# Editing a minibinder against Endonuclease III

The target is Endonuclease III, a DNA repair enzyme, from Pseudomonadota; the sequence used may cover only one domain.

Target sequence: MLEQHNGEVPEDRAALEALPGVGRKTANVVLNTAFGWPTIAVDTHIFRVCNRTQFAPGKNVEQVEEKLLKVVPAEFKVDCHHWLILHGRYTCIARKPRCGSCIIEDLCEYKEKVDI

Starting binder, 75 residues: QRRRRFRFSAELRRALRANPRLGLLVVYAYASLAQGRRPSRRQRRRILRALSEYFDPDRMAASGLAGFVERIRSQ

Predicted structure:
């Protein structure tokens, strides 16, 4: 149960981060726990897919996450995490991506596509 | 801006959650439209074909997906 400030918890990341001792990670936990805001944790699979496809390109996981949160509809942010991981694990693999069976191939800007 | 005016019915959301490949395609297409990117006529046709392979006409009409598909078709 979240402890209230002034009787209410703000549903706003910037407002939460303005509170003493509340950083980005803590604000995300509060938004998720109290208001059900999803996040999209970026692992190596998501990082590779987002940069290859140019869906949410970034130099590091924080940049990729920021762009992902902006482009993915709110109702699918949790699902999209799962979908991107599966795609990177089984289709857009690191060594030899399976572009011939890639359902998003026509939306992908990767310059080294194979099996198409 | 109207980049987020499409609404996904509970039925469509449930179908996409049950079909991760299709879910990924829909999110990628949605994001392209929301970012003001204009897929080519070939890309639009292939996206629409892929969606129709997973949804019969009645489900597409009932799901709210018809509005999304029409937006893609009209671009």
């Amino acid at each position: 149960m979240l402890e209230q400030h002034n009787g209410e918890v703000p549903e706003d990341r910037a407002a939460l981060e303005a509170l003493p001792g509340v950083g980005r990670k803590t604000a995300n936990v509060v938004l998720n726990t109290a208001f059900g805001w999803p996040t999209i944790a970026v692992d190596t699979h998501i990082f590779r897919v987002c940069n290859r496809t140019q869906f949410a390109p970034g130099k590091n996981v924080e940049q990729v996450e920021e762009k992902l949160l902006k482009v993915v509809p709110a109702e699918f942010k949790v699902d999209c995490h799962h979908w991107l991981i599966l795609h990177g694990r089984y289709t857009c693999i690191a060594r030899k991506p399976r572009c011939g069976s890639c359902i998003i191939e026509d939306l992908c800007e990767y310059k080294e596509k194979v099996d198409i | 801006q109207r980049r987020r005016r499409f609404r996904f019915s509970a039925e469509l959301r449930r179908a996409l959650r049950a079909n991760p490949r299709l879910g990924l395609l829909v999110v990628y297409a949605y994001a392209s439209l929301a970012q003001g990117r204009r897929p080519s006529r070939r890309q639009r046709r292939r996206i629409l074909r892929a969606l129709s392979e997973y949804f019969d006409p009645d489900r597409m009409a009932a799901s709210g997906l018809a509005g999304f598909v029409e937006r893609i078709r009209s671009q």

The target's site spans helices and loops. It includes aromatic residues (Phe55, Phe76, Trp83), aliphatic residues (Val71, Ile103, Ile104, Leu107) and acidic residues (Asp79, Asp106, Glu109). All structures and outcomes here are computed, and none has been tested experimentally. Each trial edits the parent, the best binder so far.

## 1. Arg46 to Glu

With Arg46 changed to Glu, the binder is predicted to bind less strongly. In the binder's third helix, Arg46 forms salt bridges with target Glu105 and Asp106. Glu loses them and places a negative charge near Asp106, a likely source of repulsion. Binder Arg42 picks up a salt bridge to Asp106 but apparently cannot compensate. The parent stays.

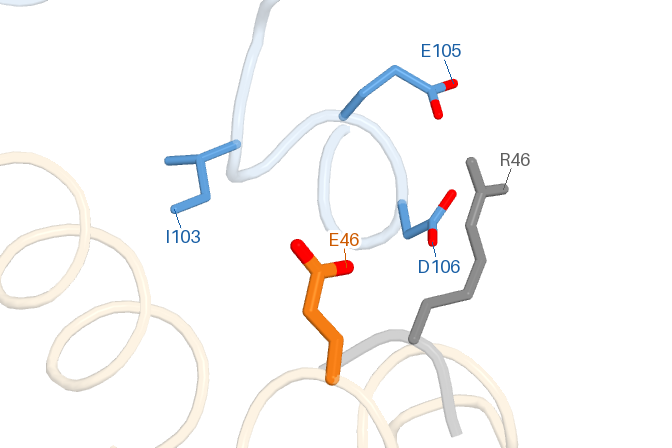
Arg46 to Glu near target Ile103, Glu105 and Asp106, with the old side chain gray, the new one orange and target residues blue. In every panel, a dashed line is a polar contact in that particular model; a bond that most other predictions lack is treated as absent in the text.

## 2. Tyr30 to Met

If Tyr30 to Met is applied, predicted binding stays about flat. Tyr30, in the binder's second helix, rests against target Pro73. Met keeps that contact and also reaches Phe76, suggesting that an aromatic ring is dispensable here. The edit is not retained.

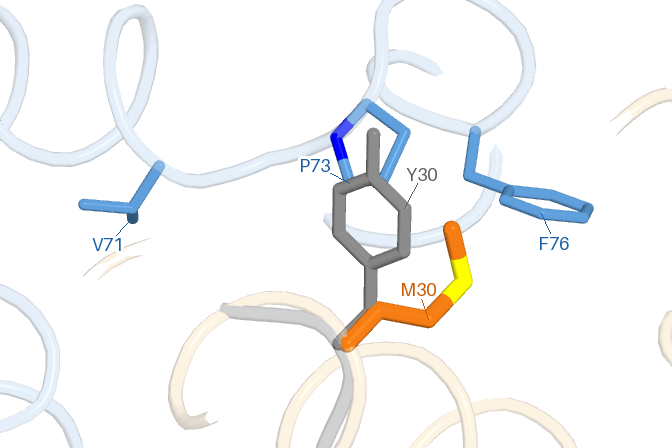
Tyr30 to Met beside target Val71, Pro73 and Phe76.

## 3. Leu24 to Glu and Tyr30 to Gln

In terms of predicted binding, Leu24 to Glu with Tyr30 to Gln is a large step backward. The complex can no longer be modelled reliably. In the parent's second helix, Leu24 sits among target Trp83, Leu84, His87 and Ile104, where burying a charge would probably be costly. Gln also makes the contact site for Pro73 more polar, so the loss cannot be assigned to one edit. Both are discarded.

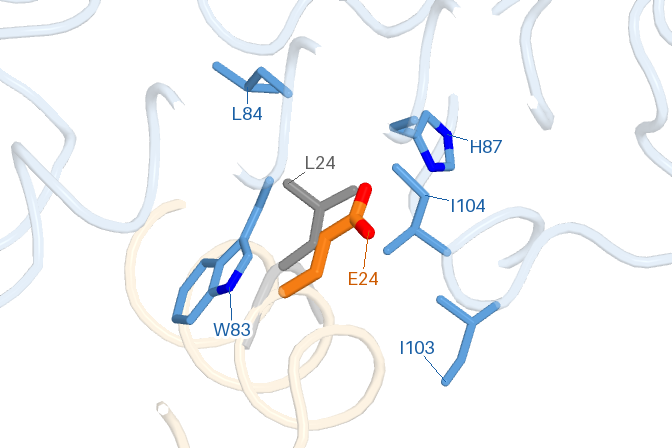
Leu24 to Glu among target Trp83, Leu84, His87, Ile103 and Ile104.

## 4. Gly23 to Ala and Ile47 to Ala

Gly23 to Ala with Ile47 to Ala appears to compromise predicted binding severely. No dependable bound arrangement emerges. Gly23, in the second helix, only grazes target Trp83, while Ile47, in the third, lies against target Leu107. The added methyl group could crowd the first position, or the shortened side chain could remove useful packing at the second. The trial cannot separate these, and the parent stays.

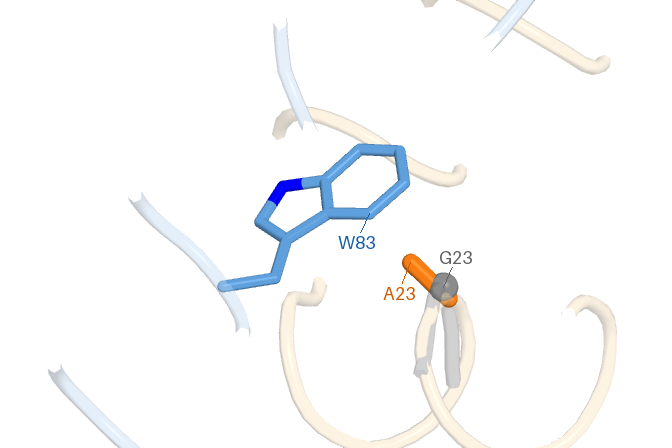
Gly23 to Ala next to target Trp83.

## 5. Leu24 to Gly

With Leu24 changed to Gly, the binder is predicted to bind far less strongly. Its position on the target again becomes uncertain, this time from a single edit. Gly has no side chain to fill the space beside target Trp83, Leu84, His87 and Ile104, and it tends to destabilize helices. Together with trial 3, this suggests that position 24 needs hydrophobic bulk. Leu is kept.

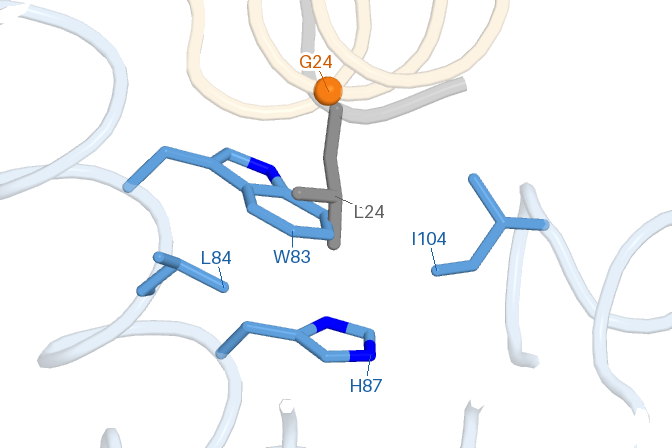
Leu24 to Gly among target Trp83, Leu84, His87 and Ile104.

## 6. Pro39 to Phe

If Pro39 to Phe is applied, predicted binding goes up. Pro39, in the loop after the binder's second helix, has no consistent contact with the target. Phe reaches target Leu107, plausibly burying more hydrophobic surface. Binder Tyr28 also gains hydrogen bonds to the backbone of target Thr53 and Leu107, although binder Leu24 loses some packing. This design becomes the parent.

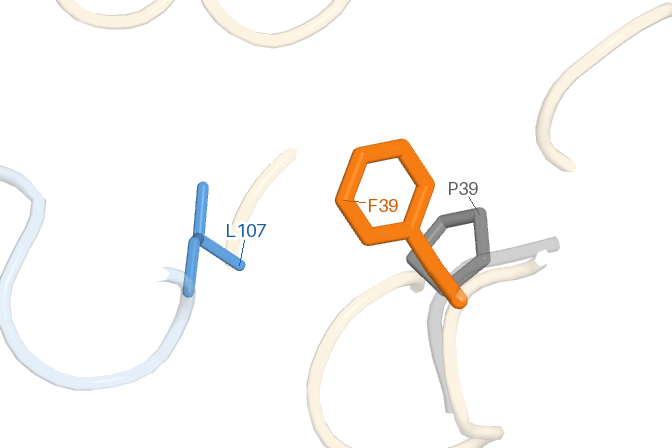
Pro39 to Phe beside target Leu107.

## 7. Val27 to Met

In terms of predicted binding, Val27 to Met is neither a gain nor a loss. From the second helix, Val27 contacts target Phe55, Val72, Phe76, Cys80 and Trp83. The longer, flexible Met trades Val72 for Leu84 and keeps the rest, so this hydrophobic pocket seems to accept either shape. Val is retained.

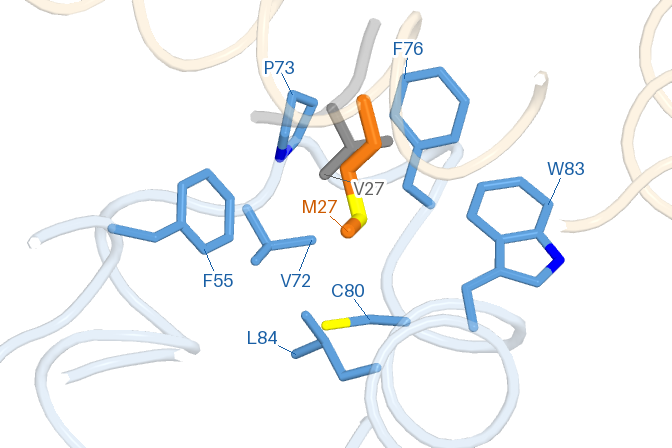
Val27 to Met among target Phe55, Val72, Pro73, Phe76, Cys80, Trp83 and Leu84.

## 8. Tyr28 to Phe

Tyr28 to Phe appears to be neutral for predicted binding. Tyr28, in the second helix, lies against target Thr53, Phe55, Ile104 and Leu107 and hydrogen-bonds to the backbone of Thr53 and Leu107. Phe lacks the hydroxyl and loses those bonds, and its ring touches Leu84 in place of Leu107. Added packing by binder Pro20 and Leu24 may offset the loss. The parent is unchanged.

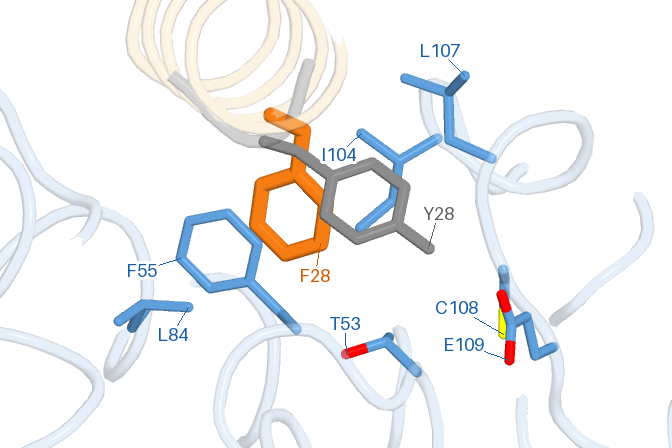
Tyr28 to Phe near target Thr53, Phe55, Leu84, Ile104, Leu107, Cys108 and Glu109.

## 9. Leu16 to Phe

With Leu16 changed to Phe, the binder is predicted to bind more strongly. Both side chains project from the first helix onto target Phe76 and Trp83, so the contact partners alone do not explain the gain. A larger, flat ring may fit these aromatic residues more closely. Phe16 is carried into the new parent.

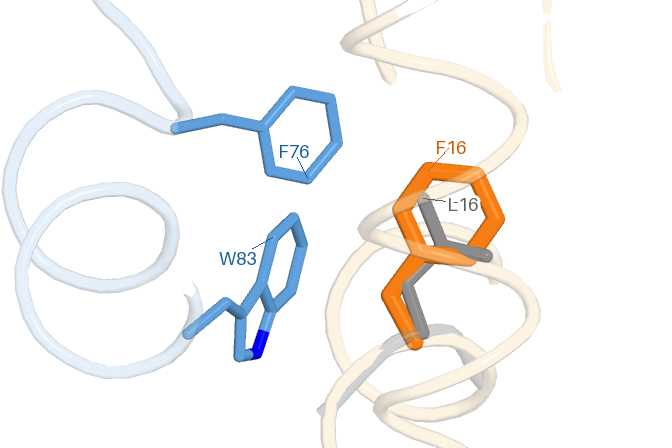
Leu16 to Phe against target Phe76 and Trp83.

## 10. Leu25 to Arg

If Leu25 to Arg is applied, predicted binding goes down. Leu25, in the second helix, contacts target Ile104 and Leu107. Arg keeps both and adds a salt bridge to Asp106 and a hydrogen bond to the Ile103 backbone, but binder Arg46 loses its own bond to that backbone. The arginines may compete, and the cost of partly burying a charge may outweigh the new interactions. Leu stays.

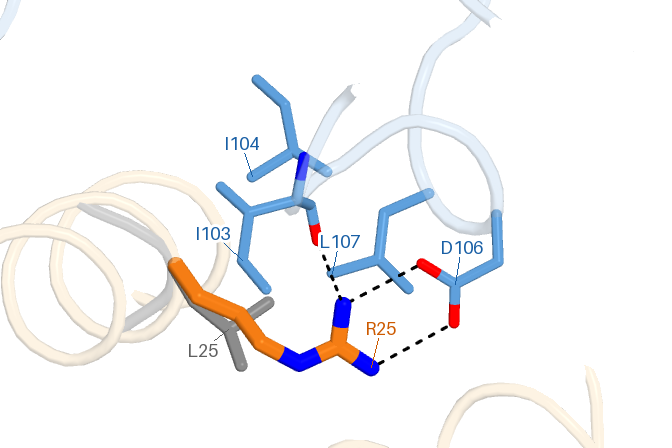
Leu25 to Arg near target Ile103, Ile104, Asp106 and Leu107.

## 11. Phe8 to Trp and Ala31 to Ile

In terms of predicted binding, Phe8 to Trp with Ala31 to Ile is a step backward. In the loop before the first helix, Trp meets the same target residues as Phe: Pro73, Glu75 and Phe76. In the second helix, Ile31 adds target Val72 to the Phe55 and Val71 contacts of Ala, while binder Val27 loses Val72 and Ala34 loses Val71. Crowding is plausible, but neither edit is isolated here, and neither is kept.

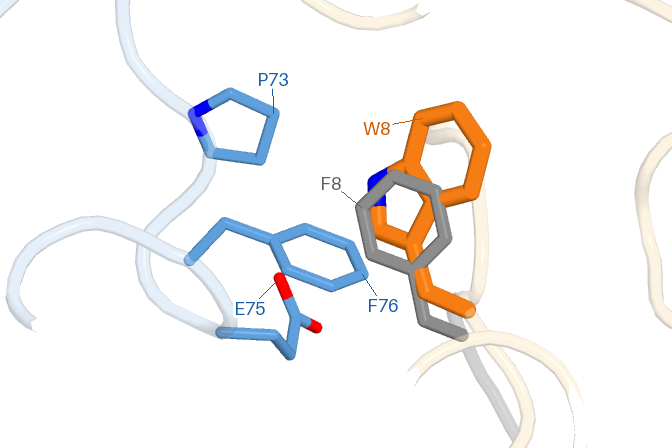
Phe8 to Trp beside target Pro73, Glu75 and Phe76.

## 12. Gln35 to Gly and Arg37 to Asn

Gln35 to Gly with Arg37 to Asn appears to weaken predicted binding sharply. Gln35, late in the second helix, hydrogen-bonds to target Lys67 and the Phe55 backbone. Arg37, in the following loop, forms a salt bridge with target Glu109 and a hydrogen bond to the Leu107 backbone. Neither shorter replacement holds a lasting contact. Losing these polar links probably explains the drop, though each edit's share is unknown. The parent stays.

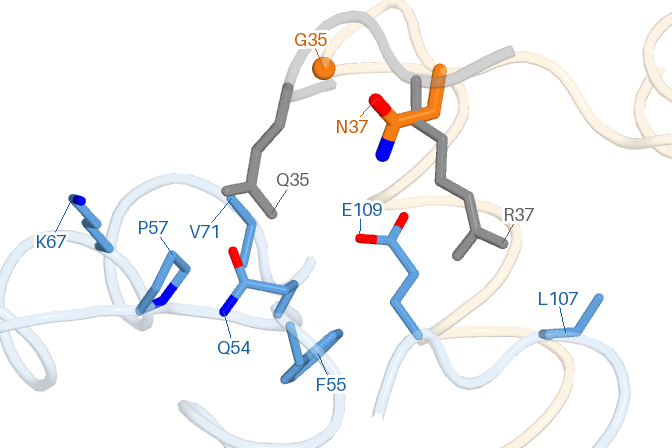
Gln35 to Gly and Arg37 to Asn near target Gln54, Phe55, Pro57, Lys67, Val71, Leu107 and Glu109.

## 13. Tyr28 to Phe

With Tyr28 changed to Phe, the parent that now carries Phe16 is predicted to bind less strongly. As in trial 8, the hydrogen bonds to the backbone of target Thr53 and Leu107 disappear. This time binder Leu25 also loses contact with Leu107. The similar contact changes do not clearly explain the different outcomes, so the hydroxyl's value may depend on context. Tyr is retained.

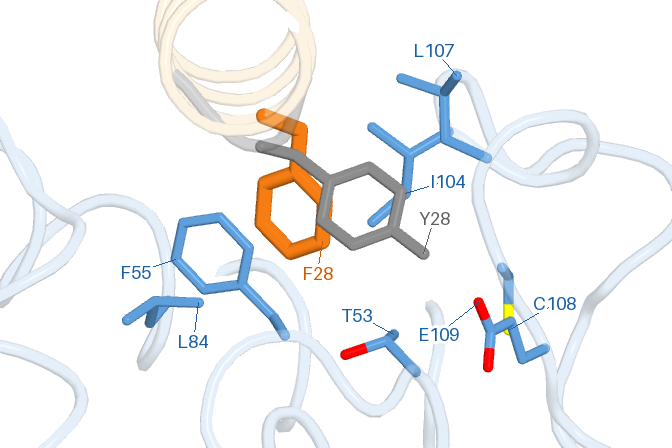
Tyr28 to Phe near target Thr53, Phe55, Leu84, Ile104, Leu107, Cys108 and Glu109.

## 14. Tyr28 to Ser

If Tyr28 to Ser is applied, predicted binding falls. Ser still touches target Phe55 and Ile104 but loses both packing and hydrogen bonding with Thr53 and Leu107. Its hydroxyl presumably sits too close to the binder's helix to reach the groups that Tyr reaches. The edit is dropped.

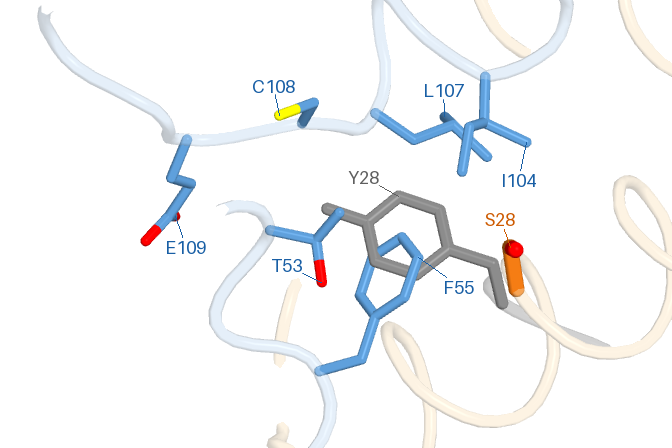
Tyr28 to Ser near target Thr53, Phe55, Ile104, Leu107, Cys108 and Glu109.

## 15. Phe16 to Met

In terms of predicted binding, Phe16 to Met is a step down from the parent. Met still contacts target Phe76 and Trp83, but binder Leu12 loses Phe76 and Leu24 loses Trp83. The rigid ring may support packing around these aromatic residues better than a flexible chain does. Phe stays.

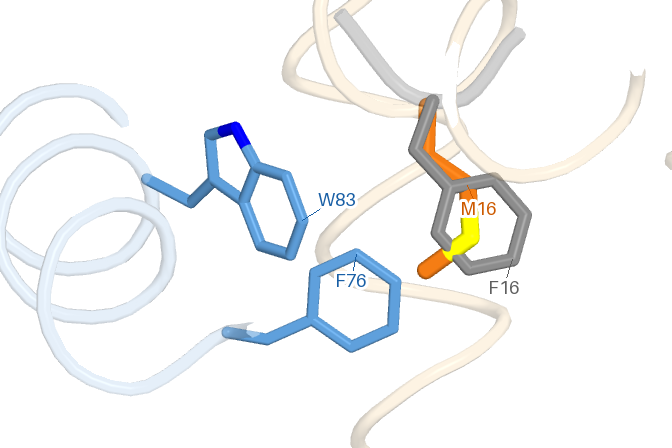
Phe16 to Met against target Phe76 and Trp83.

## 16. Tyr30 to Ile and Arg71 to Ala

Tyr30 to Ile with Arg71 to Ala appears to boost predicted binding. Ile30 rests on target Pro73, as Tyr did. Binder position 71, in the fifth helix, has no persistent target contact as either Arg or Ala. The contacts leave the gain unexplained, and neither edit can be credited alone. Both enter the new parent.

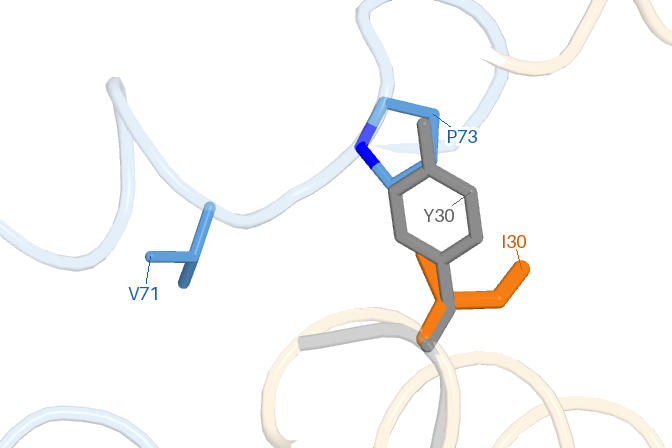
Tyr30 to Ile beside target Val71 and Pro73.

## 17. Ala31 to Ile

With Ala31 changed to Ile, the binder is predicted to bind far less strongly. Ile again adds target Val72 to the contacts with Phe55 and Val71, while binder Phe8 loses its hold on target Pro73 and Glu75. The branched side chain probably overfills a tight space and shifts the binder. This could also explain trial 11, although that smaller loss involved another parent and a second edit. Ala is kept.

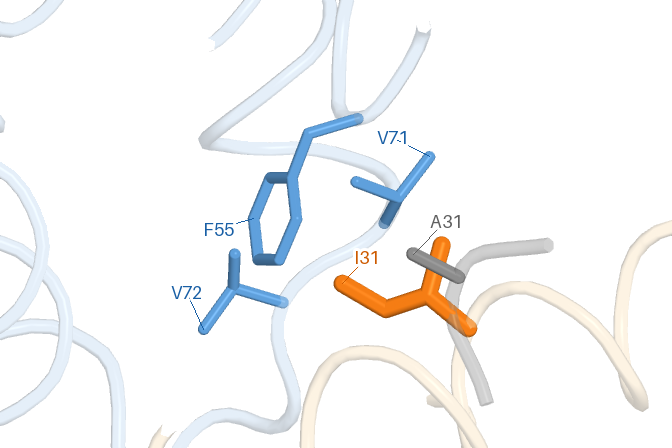
Ala31 to Ile among target Phe55, Val71 and Val72.

## 18. Phe16 to Met

If Phe16 to Met is applied to the current parent, predicted binding goes down. Met keeps target Phe76 and Trp83 as partners, but binder Phe8 loses its packing on Pro73 and Glu75 and its backbone hydrogen bond to Glu75. The surrounding changes differ from those in trial 15, yet both trials suggest a better fit for the ring. The parent stays.

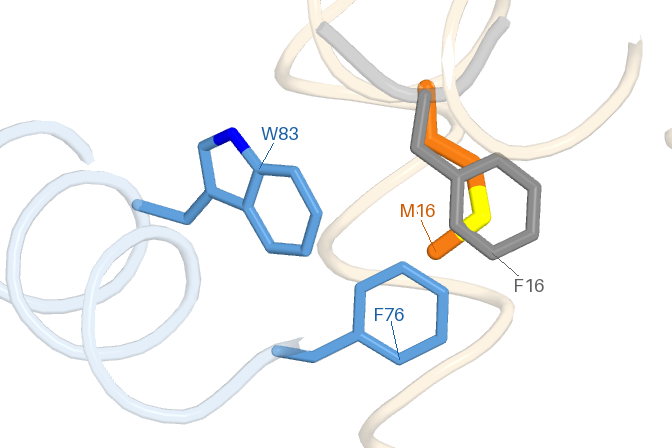
Phe16 to Met beside target Phe76 and Trp83.

## 19. Phe16 to Leu

In terms of predicted binding, Phe16 to Leu is a step backward. The restored starting residue contacts target Phe76 and Trp83, while binder Phe8 loses Pro73. This mirrors trial 9 and supports the inference that an aromatic side chain suits this surface better than an aliphatic one. Phe is retained.

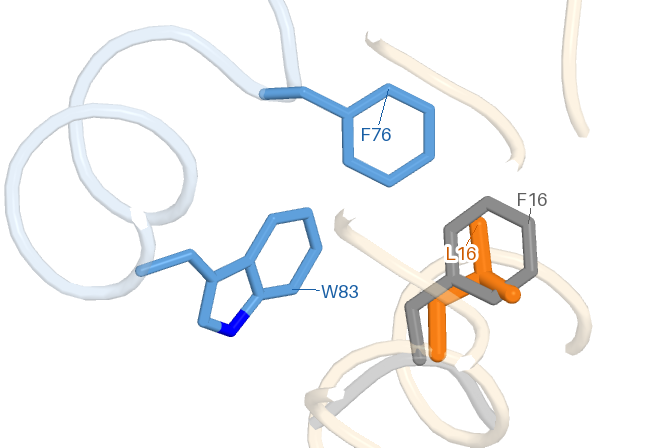
Phe16 to Leu against target Phe76 and Trp83.

## The best design and what the target favors

The best design comes from trial 16 and carries Leu16 to Phe, Tyr30 to Ile, Pro39 to Phe and Arg71 to Ala. It is predicted to bind far better than the starting binder, and its interface is modelled with confidence.

Final binder: QRRRRFRFSAELRRAFRANPRLGLLVVYAIASLAQGRRFSRRQRRRILRALSEYFDPDRMAASGLAGFVEAIRSQ

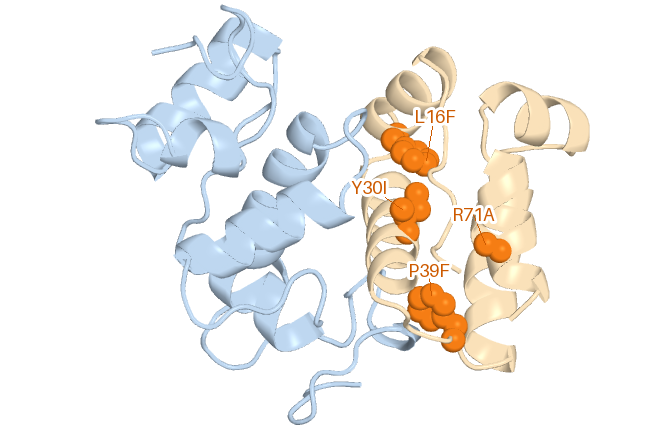
The final complex, with the target pale blue, the binder pale orange and the side chains that differ from the start shown as orange spheres.

The predictions favor a hydrophobic interface centered on the binder's second helix. Leu24 fills the space by target Trp83 and His87, Leu25 covers Ile104 and Leu107, and either Val or Met suits position 27. Tyr is the safest choice at 28, where it combines ring packing with hydrogen bonds to the target backbone. On either side of this helix, Phe16 against target Phe76 and Trp83 and Phe39 against target Leu107 each improve predicted binding. Position 30 accepts several hydrophobic side chains.

Around this core, the predictions favor long polar side chains: Arg46 facing target Asp106, and the pair Gln35 and Arg37 reaching target Lys67, Glu109 and nearby backbone. They disfavor a negative charge at 46, Arg at 25, loss of the side chain at 24, and a bulky replacement such as Ile for Ala31. Gly23 and Ile47, changed only together, are best left alone. Extra contacts do not by themselves improve predicted binding, particularly when neighboring residues lose theirs.